Designing a minibinder for a cyclin-like domain

An arginine stands out among the leucines of one helix in the target, a cyclin-like domain-containing protein from Percomorphaceae. It offers an 89-residue minibinder both a greasy stem and a charged tip.

Target sequence: MAVHRGPSTKWLFTREQLENTPSRRCGIEADKELAYRQQAANLIQEIGQRLNVSQLIINTAIVYMHRFYMIHSFTKFNRNIISQTTLFLAAKVEEQPRKLEHVIKIAHAWINPQDPPLDTKSNVSKLSEVLRSLGLCQYIIF

Starting binder sequence: DREEFERLSEKAIDLARKILESGSIDSELLYEFFRTLTQLIDYLDLEDFAQLVFGFFIVSSDDSEDFEKFEKDFEELVEVLERIVRRRR

Co-folded model of the target and the binder:
Amino acid sequence: MAVHRGPSTKWLFTREQLENTPSRRCGIEADKELAYRQQAANLIQEIGQRLNVSQLIINTAIVYMHRFYMIHSFTKFNRNIISQTTLFLAAKVEEQPRKLEHVIKIAHAWINPQDPPLDTKSNVSKLSEVLRSLGLCQYIIF
Amino acid sequence: DREEFERLSEKAIDLARKILESGSIDSELLYEFFRTLTQLIDYLDLEDFAQLVFGFFIVSSDDSEDFEKFEKDFEELVEVLERIVRRRR
Repeated sequence: MAVHRGPSTKWLFTREQLENTPSRRCGIEADKELAYRQQAANLIQEIGQRLNVSQLIINTAIVYMHRFYMIHSFTKFNRNIISQTTLFLAAKVEEQPRKLEHVIKIAHAWINPQDPPLDTKSNVSKLSEVLRSLGLCQYIIF
Repeated sequence: DREEFERLSEKAIDLARKILESGSIDSELLYEFFRTLTQLIDYLDLEDFAQLVFGFFIVSSDDSEDFEKFEKDFEELVEVLERIVRRRR
């Protein structure tokens, strides 16, 4: 738990907090949660490289992903979606934005290389899912 | 650019009016409105972006099939959009 109030301390967690994340309370074991976090970080790295964003943006997105999953469970928010969401957000925060539809299309192509290219004009479900995730991300920026 | 922002803004507001006037949750109109929003957010600063996407989160989080409840949340989202457009034009 945080010892003092302030922007820099609200993302400092005790050992007990790290062992009692929302994912753990939803039944995900520690090893599985760690694997999910590693997978999401790897996904952010790969998509970020394909988006031609800086390593600073990639690292920022990875931090945002870890912060997100300290307050939300992997059982409720798909790590493939959150990886795209945090990348878009990080690029925007670092003032090197990418278009949201472009981020979604690149992510789809990398995650599903054997599928046809994503048609964002017709895929309402994917668009809505990413937008909704963005609406939850305000607190993780600081 | 500014011309594209104005085009997208006019489109989004026109779609919002059609949705409210229809009296029902028309999935095709909603899809086009949300797609227009995703293009529009590319032009927003962080503060306006955060307000708009939070409004969308509220509208999309209500799984009620009640148009009156949807309408209330949707009108609030449209008010946020209109304020952003007015300020940024």

Every structure here is modelled, and every binding outcome is a prediction drawn from the modelled interface, not a measurement.

Initially, the binder's third helix lies against that arginine, target Arg132, and its neighbours Leu131 and Leu134. The binder's second helix meets target Leu100, Lys121, Val124 and Leu127, while the connecting loop hydrogen-bonds to target Lys92. Each mutant changes the best binder so far, called the incumbent, and is compared with it.

1. Q: What is the predicted binding outcome of p.Phe34Ser with p.Phe56Ser? A: A large reduction, so the starting design stays. In the incumbent, binder Phe56 rests against target Leu131 and Arg132, while binder Phe34 only grazes target Ser128 and Leu131. The mutant cannot be placed reliably on the target. Trading two rings for small polar groups plausibly removes hydrophobic support, but their effects cannot be separated here.

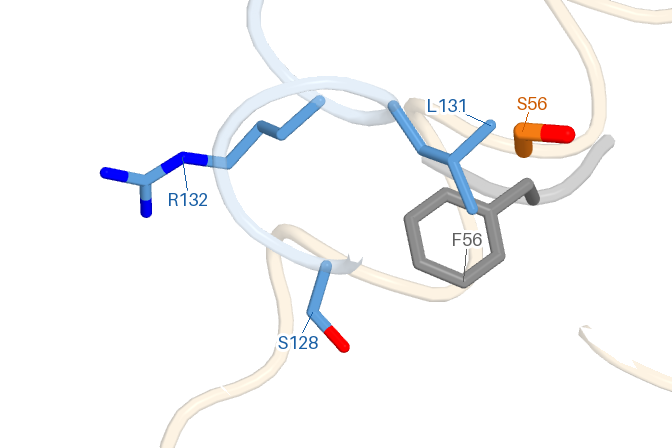
Binder p.Phe56Ser, with the old side chain gray, the new one orange, and target Ser128, Leu131 and Arg132 blue. The close-ups each come from a single predicted structure, whose polar contacts are dashed; the description keeps to bonds found in a majority of the models.

2. Q: Does the mutant with p.Tyr31Lys and p.Val53Thr bind less well than the incumbent? A: No, it is predicted to bind better, and both changes carry forward. Binder Lys31 keeps the contact with target Val124 but loses tyrosine's hydrogen bond to the target Ser122 backbone. Binder Thr53 stays against target Leu134, giving up Gly135. Elsewhere, binder Ser61 gains a hydrogen bond to target Arg132, which may contribute; neither change earns the credit alone.

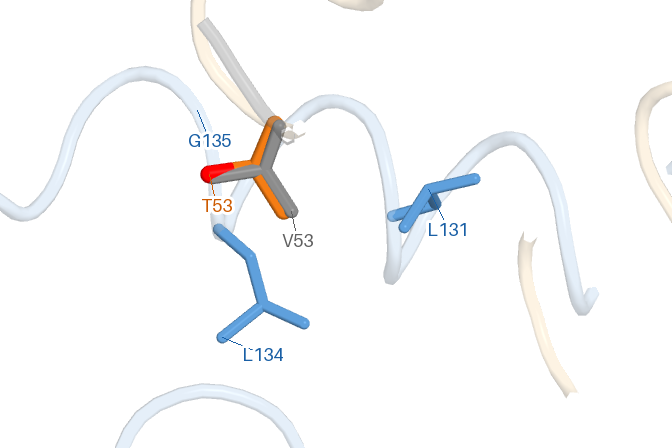
Binder p.Val53Thr beside target Leu131, Leu134 and Gly135.

3. Q: Would I regret ordering p.Arg35Ala? A: Probably; predicted binding gets worse, and the change is dropped. Binder Arg35 lies along target Lys121 and hydrogen-bonds to the backbone of target Thr120 and Lys121. Alanine merely brushes target Val124, and seems too short to reach that loop.

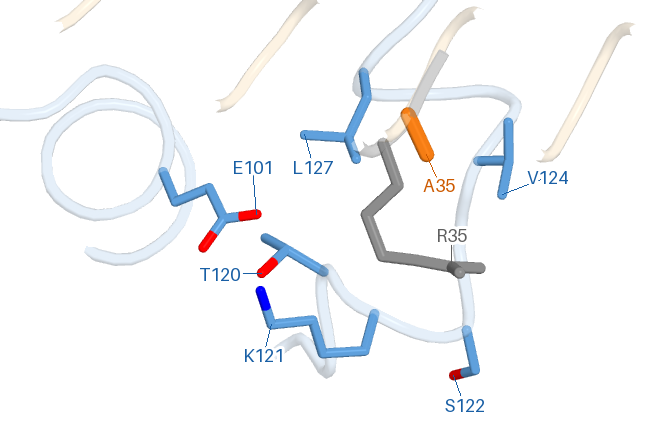
Binder p.Arg35Ala with target Thr120, Lys121 and Val124.

4. Q: Might p.Phe34Ile be expected to weaken binding? A: No; the mutant is expected to bind far better and becomes the incumbent. Binder Phe34 only skims target Val124, Ser128 and Leu131, whereas isoleucine settles against Val124 and Ser128. Binder Arg35, Thr38 and Ile41 also gain contacts with target Val124, Leu127 and Leu100, respectively. The compact, branched side chain probably lets the whole second helix sit more snugly.

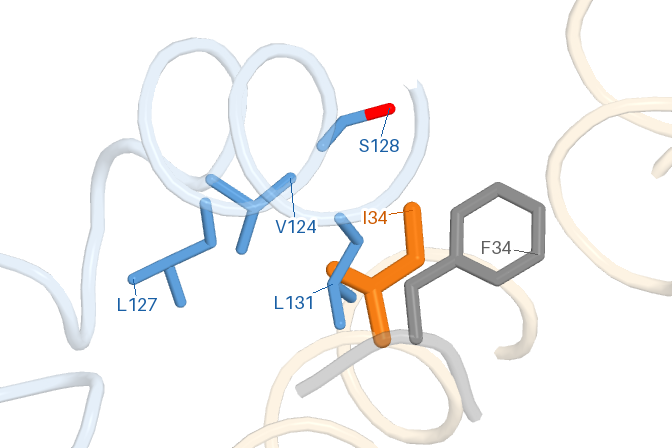
Binder p.Phe34Ile with target Val124, Leu127, Ser128 and Leu131.

5. Q: What happens to predicted binding with p.Phe49Tyr and p.Phe57Met? A: No meaningful shift, and neither is kept. Binder Tyr49 retains target Leu89 and Leu134 but loses Phe88, Lys92 and Gln138. Binder Met57 retains target Arg132 and Leu136 but loses Gly135. Other contacts with target Arg132 disappear, while binder Thr38 gains target Glu101. The contacts do not explain why these losses cost so little.

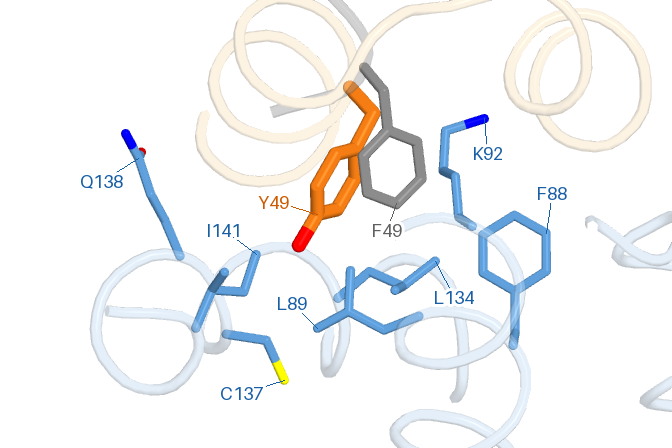
Binder p.Phe49Tyr with target Phe88, Leu89, Lys92 and Leu134.

6. Q: Does the p.Arg35Phe mutant bind less well than the incumbent? A: No, about as well by prediction, so arginine stays. The binder loses its hydrogen bond to the target Lys121 backbone, but the ring lies against target Glu101, Thr120 and Lys121. Taken with alanine's result, this suggests that reach matters more than charge here.

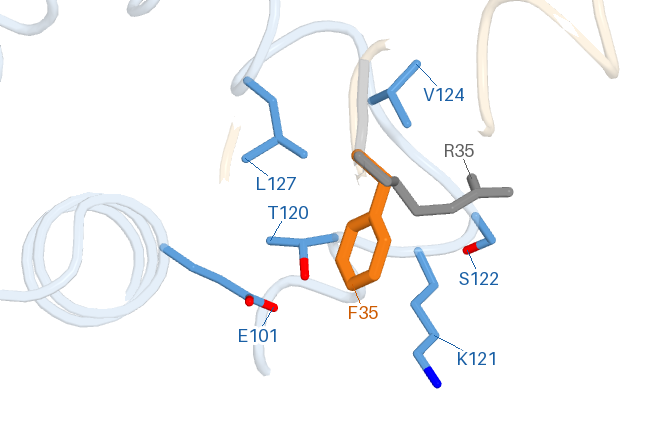
Binder p.Arg35Phe near target Glu101, Thr120 and Lys121.

7. Q: Is p.Thr38Glu a change I would regret ordering? A: Probably; computed binding worsens, and threonine stays. Both side chains touch target Leu100 and Leu127. Glutamate adds a hydrogen bond to the target Glu101 backbone but brings its negative charge near that residue's own. Repulsion may outweigh the new bond, and binder Asp42 also loses its hydrogen bond to the target Leu100 backbone.

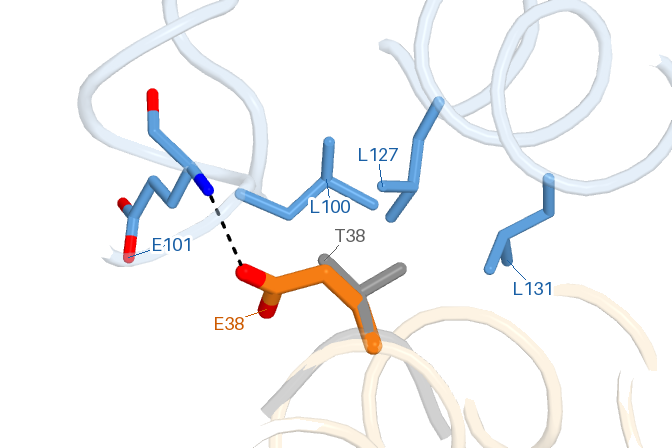
Binder p.Thr38Glu near target Leu100, Glu101 and Leu127.

8. Q: Might the p.Leu46Lys mutant bind more poorly? A: No; similar binding is expected, and the incumbent stands. Binder Leu46 contacts target Lys92 and Val93, whereas lysine scarcely reaches Val93. That packing apparently contributes little.

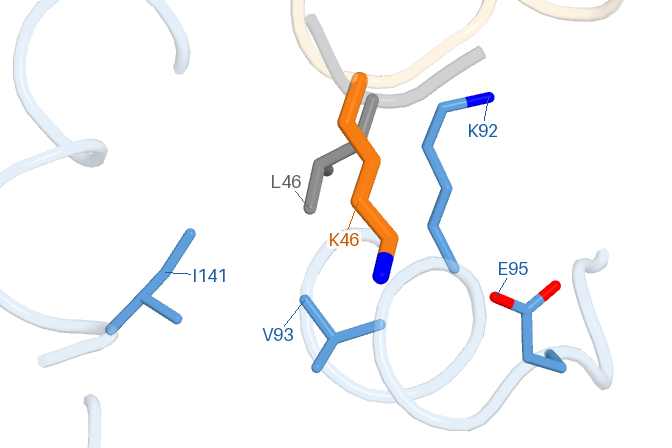
Binder p.Leu46Lys beside target Lys92, Val93 and Glu95.

9. Q: What is the modelled effect of p.Thr38Leu with p.Phe56Tyr on binding? A: A reduction, so both are dropped. Binder Leu38 adds target Glu101 to threonine's contacts. Binder Tyr56 preserves the ring's packing and adds a hydrogen bond to target Ser128. These gains do not explain the decline; crowding or the cost of burying a hydroxyl is possible, and either change could be responsible.

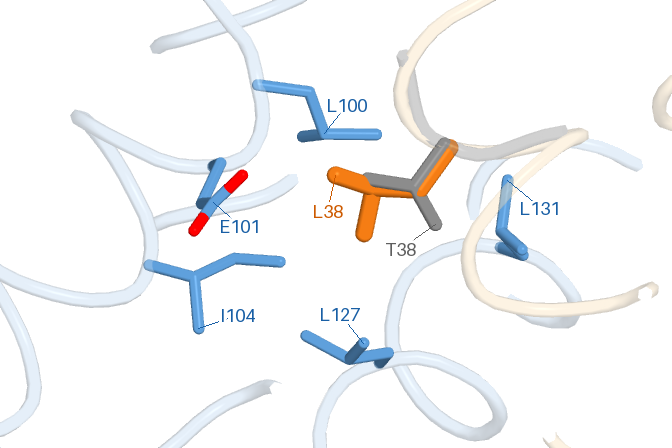
Binder p.Thr38Leu with target Leu100, Glu101 and Leu127.

10. Q: Does the p.Phe56Leu mutant bind less well than the incumbent? A: Yes, far less well by prediction, so phenylalanine remains. The ring spans target Ser128, Leu131 and Arg132, while leucine holds only Leu131. Binder Ile34 also loses target Val124 and Ser128, and binder Ser61 loses its bond to target Arg132. A broad, flat side chain here seems to help seat both helices.

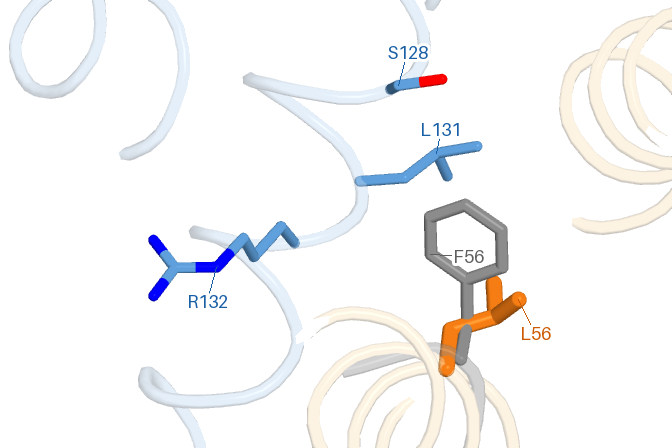
Binder p.Phe56Leu with target Ser128, Leu131 and Arg132.

11. Q: Would I regret ordering p.Leu44Glu with p.Ala50Thr? A: Probably; predicted binding is far worse, and neither is kept. In the incumbent, the backbone of binder Leu44 hydrogen-bonds to target Lys92, and binder Ala50 touches target Gln138. The mutant yields no trustworthy bound arrangement. A new charge might disturb the binder's loop, or branched threonine might strain its helix, but the cause is unresolved.

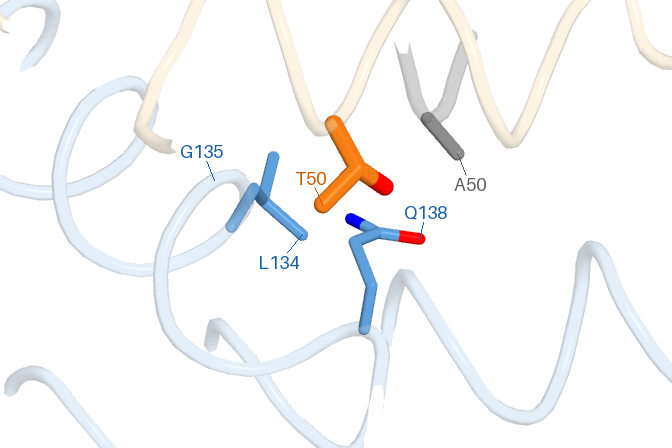
Binder p.Ala50Thr, laid onto the earlier design's pose, with target Leu134, Gly135 and Gln138.

12. Q: Might p.Phe49Val with p.Ser61Glu be expected to weaken binding? A: No; better binding is expected, and both join the incumbent. Binder Val49 gives up the ring's packing against target Phe88, Leu89, Lys92, Leu134 and Gln138, only brushing Lys92. Binder Glu61 replaces a hydrogen bond to target Arg132 with a salt bridge, and binder Thr53 gains a hydrogen bond to the target Leu134 backbone. Charge pairing is a plausible explanation, though neither change is tested alone.

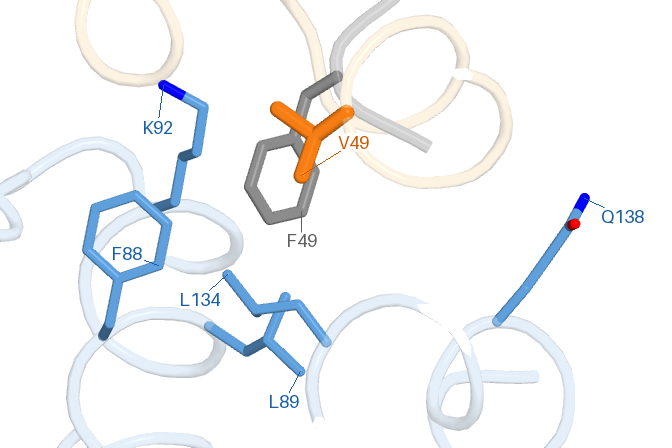
Binder p.Phe49Val with target Phe88, Leu89, Lys92 and Leu134.

13. Q: What is the predicted binding outcome of p.Lys31Asn with p.Glu47Arg? A: No meaningful shift, so the incumbent holds. Binder Asn31 touches target Val124 as lysine does. Binder Glu47 has no lasting target partner, and arginine only grazes target Phe142, so the interface hardly alters.

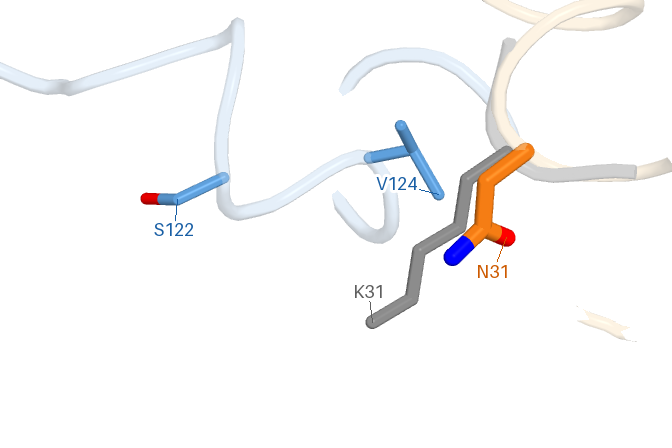
Binder p.Lys31Asn beside target Ser122 and Val124.

14. Q: Does the mutant with only p.Glu47Arg bind less well? A: No, about as well in the model, and it is not adopted. Neither side chain makes a persistent target contact, which probably explains why reversing the charge matters little.

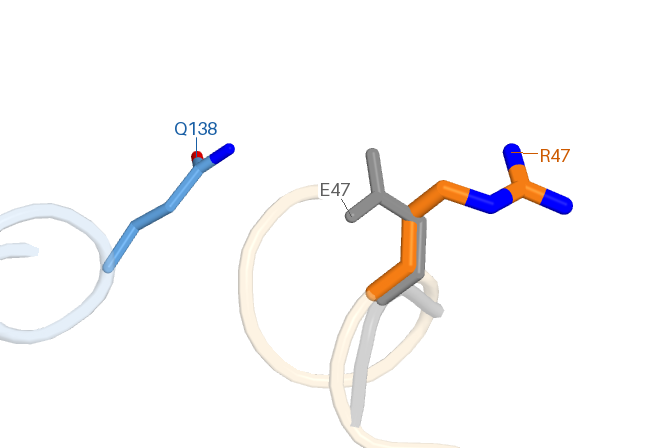
Binder p.Glu47Arg shown with target Gln138.

15. Q: Is p.Ala50Leu something I would regret ordering? A: Not really; predicted binding is essentially unchanged, and alanine stays. Leucine keeps target Gln138 and also reaches Cys137 and Ile141. However, binder Asp42 and Thr53 lose hydrogen bonds to target Lys92 and Leu134, respectively, so gains and losses may cancel.

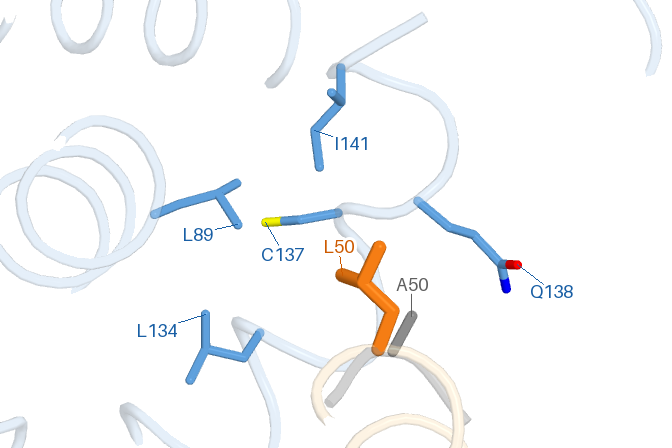
Binder p.Ala50Leu near target Cys137, Gln138 and Ile141.

16. Q: Might p.Ala50Leu with p.Phe54Arg give poorer binding? A: No; similar binding is expected, and neither is kept. Binder Leu50 again adds target Cys137 and Ile141. Binder Phe54 rests on target Gly135, whereas arginine only skims Gly135 and Leu136. The ring appears dispensable, at least in this pairing.

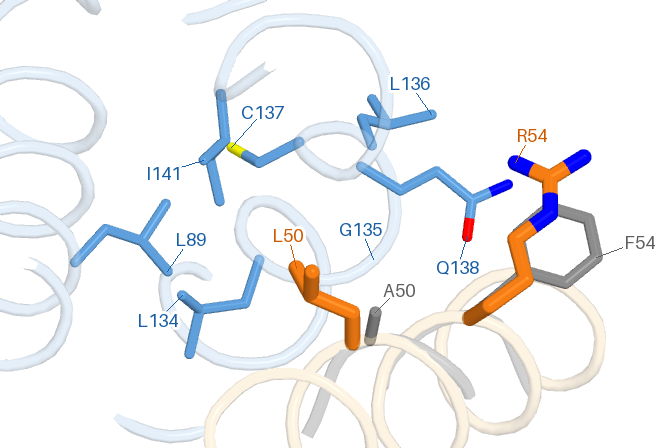
Binder p.Ala50Leu and p.Phe54Arg with target Gly135, Leu136, Gln138 and Ile141.

17. Q: What do p.Arg35Tyr and p.Thr38Ala do to computed binding? A: Nothing meaningful, so the incumbent remains. Binder Tyr35 trades arginine's hydrogen bond to the target Lys121 backbone for one to target Glu101, and lies against Thr120, Lys121 and Leu127. Binder Ala38 keeps target Leu127 but loses Leu100 and Glu101. The ring may compensate for its smaller neighbour.

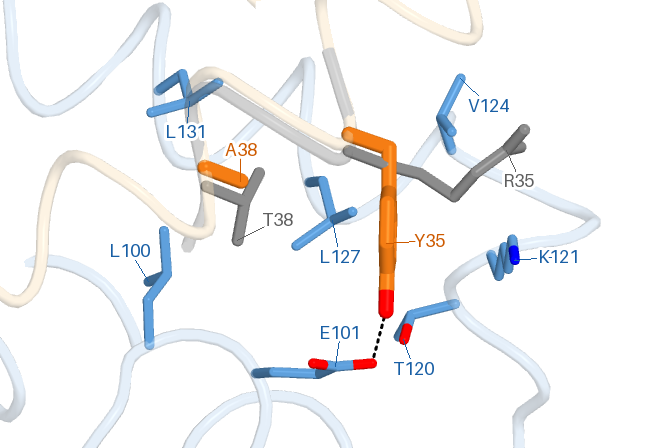
Binder p.Arg35Tyr and p.Thr38Ala with target Leu100, Glu101, Lys121 and Leu127.

18. Q: Does the p.Phe57Tyr mutant bind less well than the incumbent? A: No, it is predicted to bind about as well, and phenylalanine stays. Both rings lie against target Arg132 and Leu136, and the added hydroxyl finds no evident target partner.

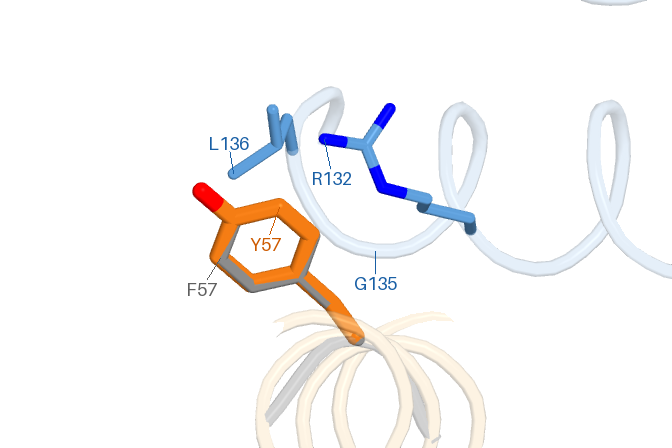
Binder p.Phe57Tyr beside target Arg132, Gly135 and Leu136.

The best design overall is mutant 12, predicted to bind far better than the start, with a confidently modelled interface. It carries p.Tyr31Lys, p.Phe34Ile, p.Phe49Val, p.Val53Thr and p.Ser61Glu.

Final binder sequence: DREEFERLSEKAIDLARKILESGSIDSELLKEFIRTLTQLIDYLDLEDVAQLTFGFFIVSEDDSEDFEKFEKDFEELVEVLERIVRRRR

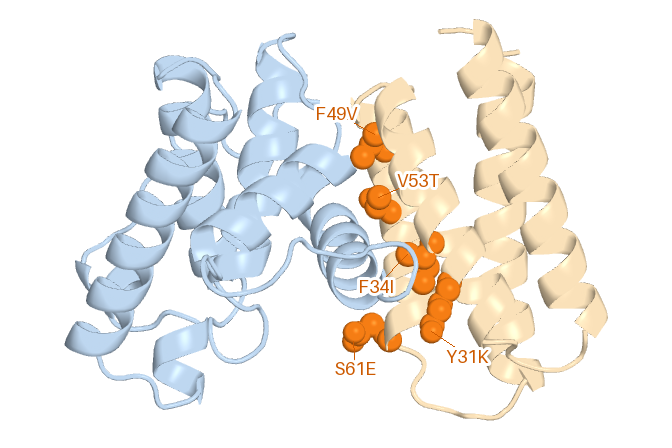
The final complex, with the target pale blue, the binder pale orange, and side chains that differ from the start as orange spheres.

Against this target, the predictions favor well-fitted hydrophobic side chains at two binder positions: compact, branched Ile34 against target Val124, Leu127 and Ser128, and aromatic Phe56 across target Ser128, Leu131 and Arg132. Binder position 35 needs enough length to reach the target's Lys121 loop, whether from arginine or a ring, and position 38 suits something small and uncharged, such as threonine.

The favored design surrounds target Arg132 with binder Phe56, Phe57, Ser60 and acidic Glu61, and hydrogen-bonds binder Thr53 to the target backbone, although Glu61 and Thr53 each arrive with a second change. Binder Ile41, Asp42 and Leu44 hold the region around target Phe88, Lys92 and Leu100. Binder positions 31, 46, 47 and 54 look more permissive, and position 49 can do without a ring.

The predictions argue against shrinking binder residue 35 or 56, restoring phenylalanine at 34, or placing an acid at 38 beside target Glu101. They also disfavor p.Leu44Glu with p.Ala50Thr, and p.Thr38Leu with p.Phe56Tyr. Extra contacts alone do not ensure better predicted binding; how both helices sit on the target appears to matter more.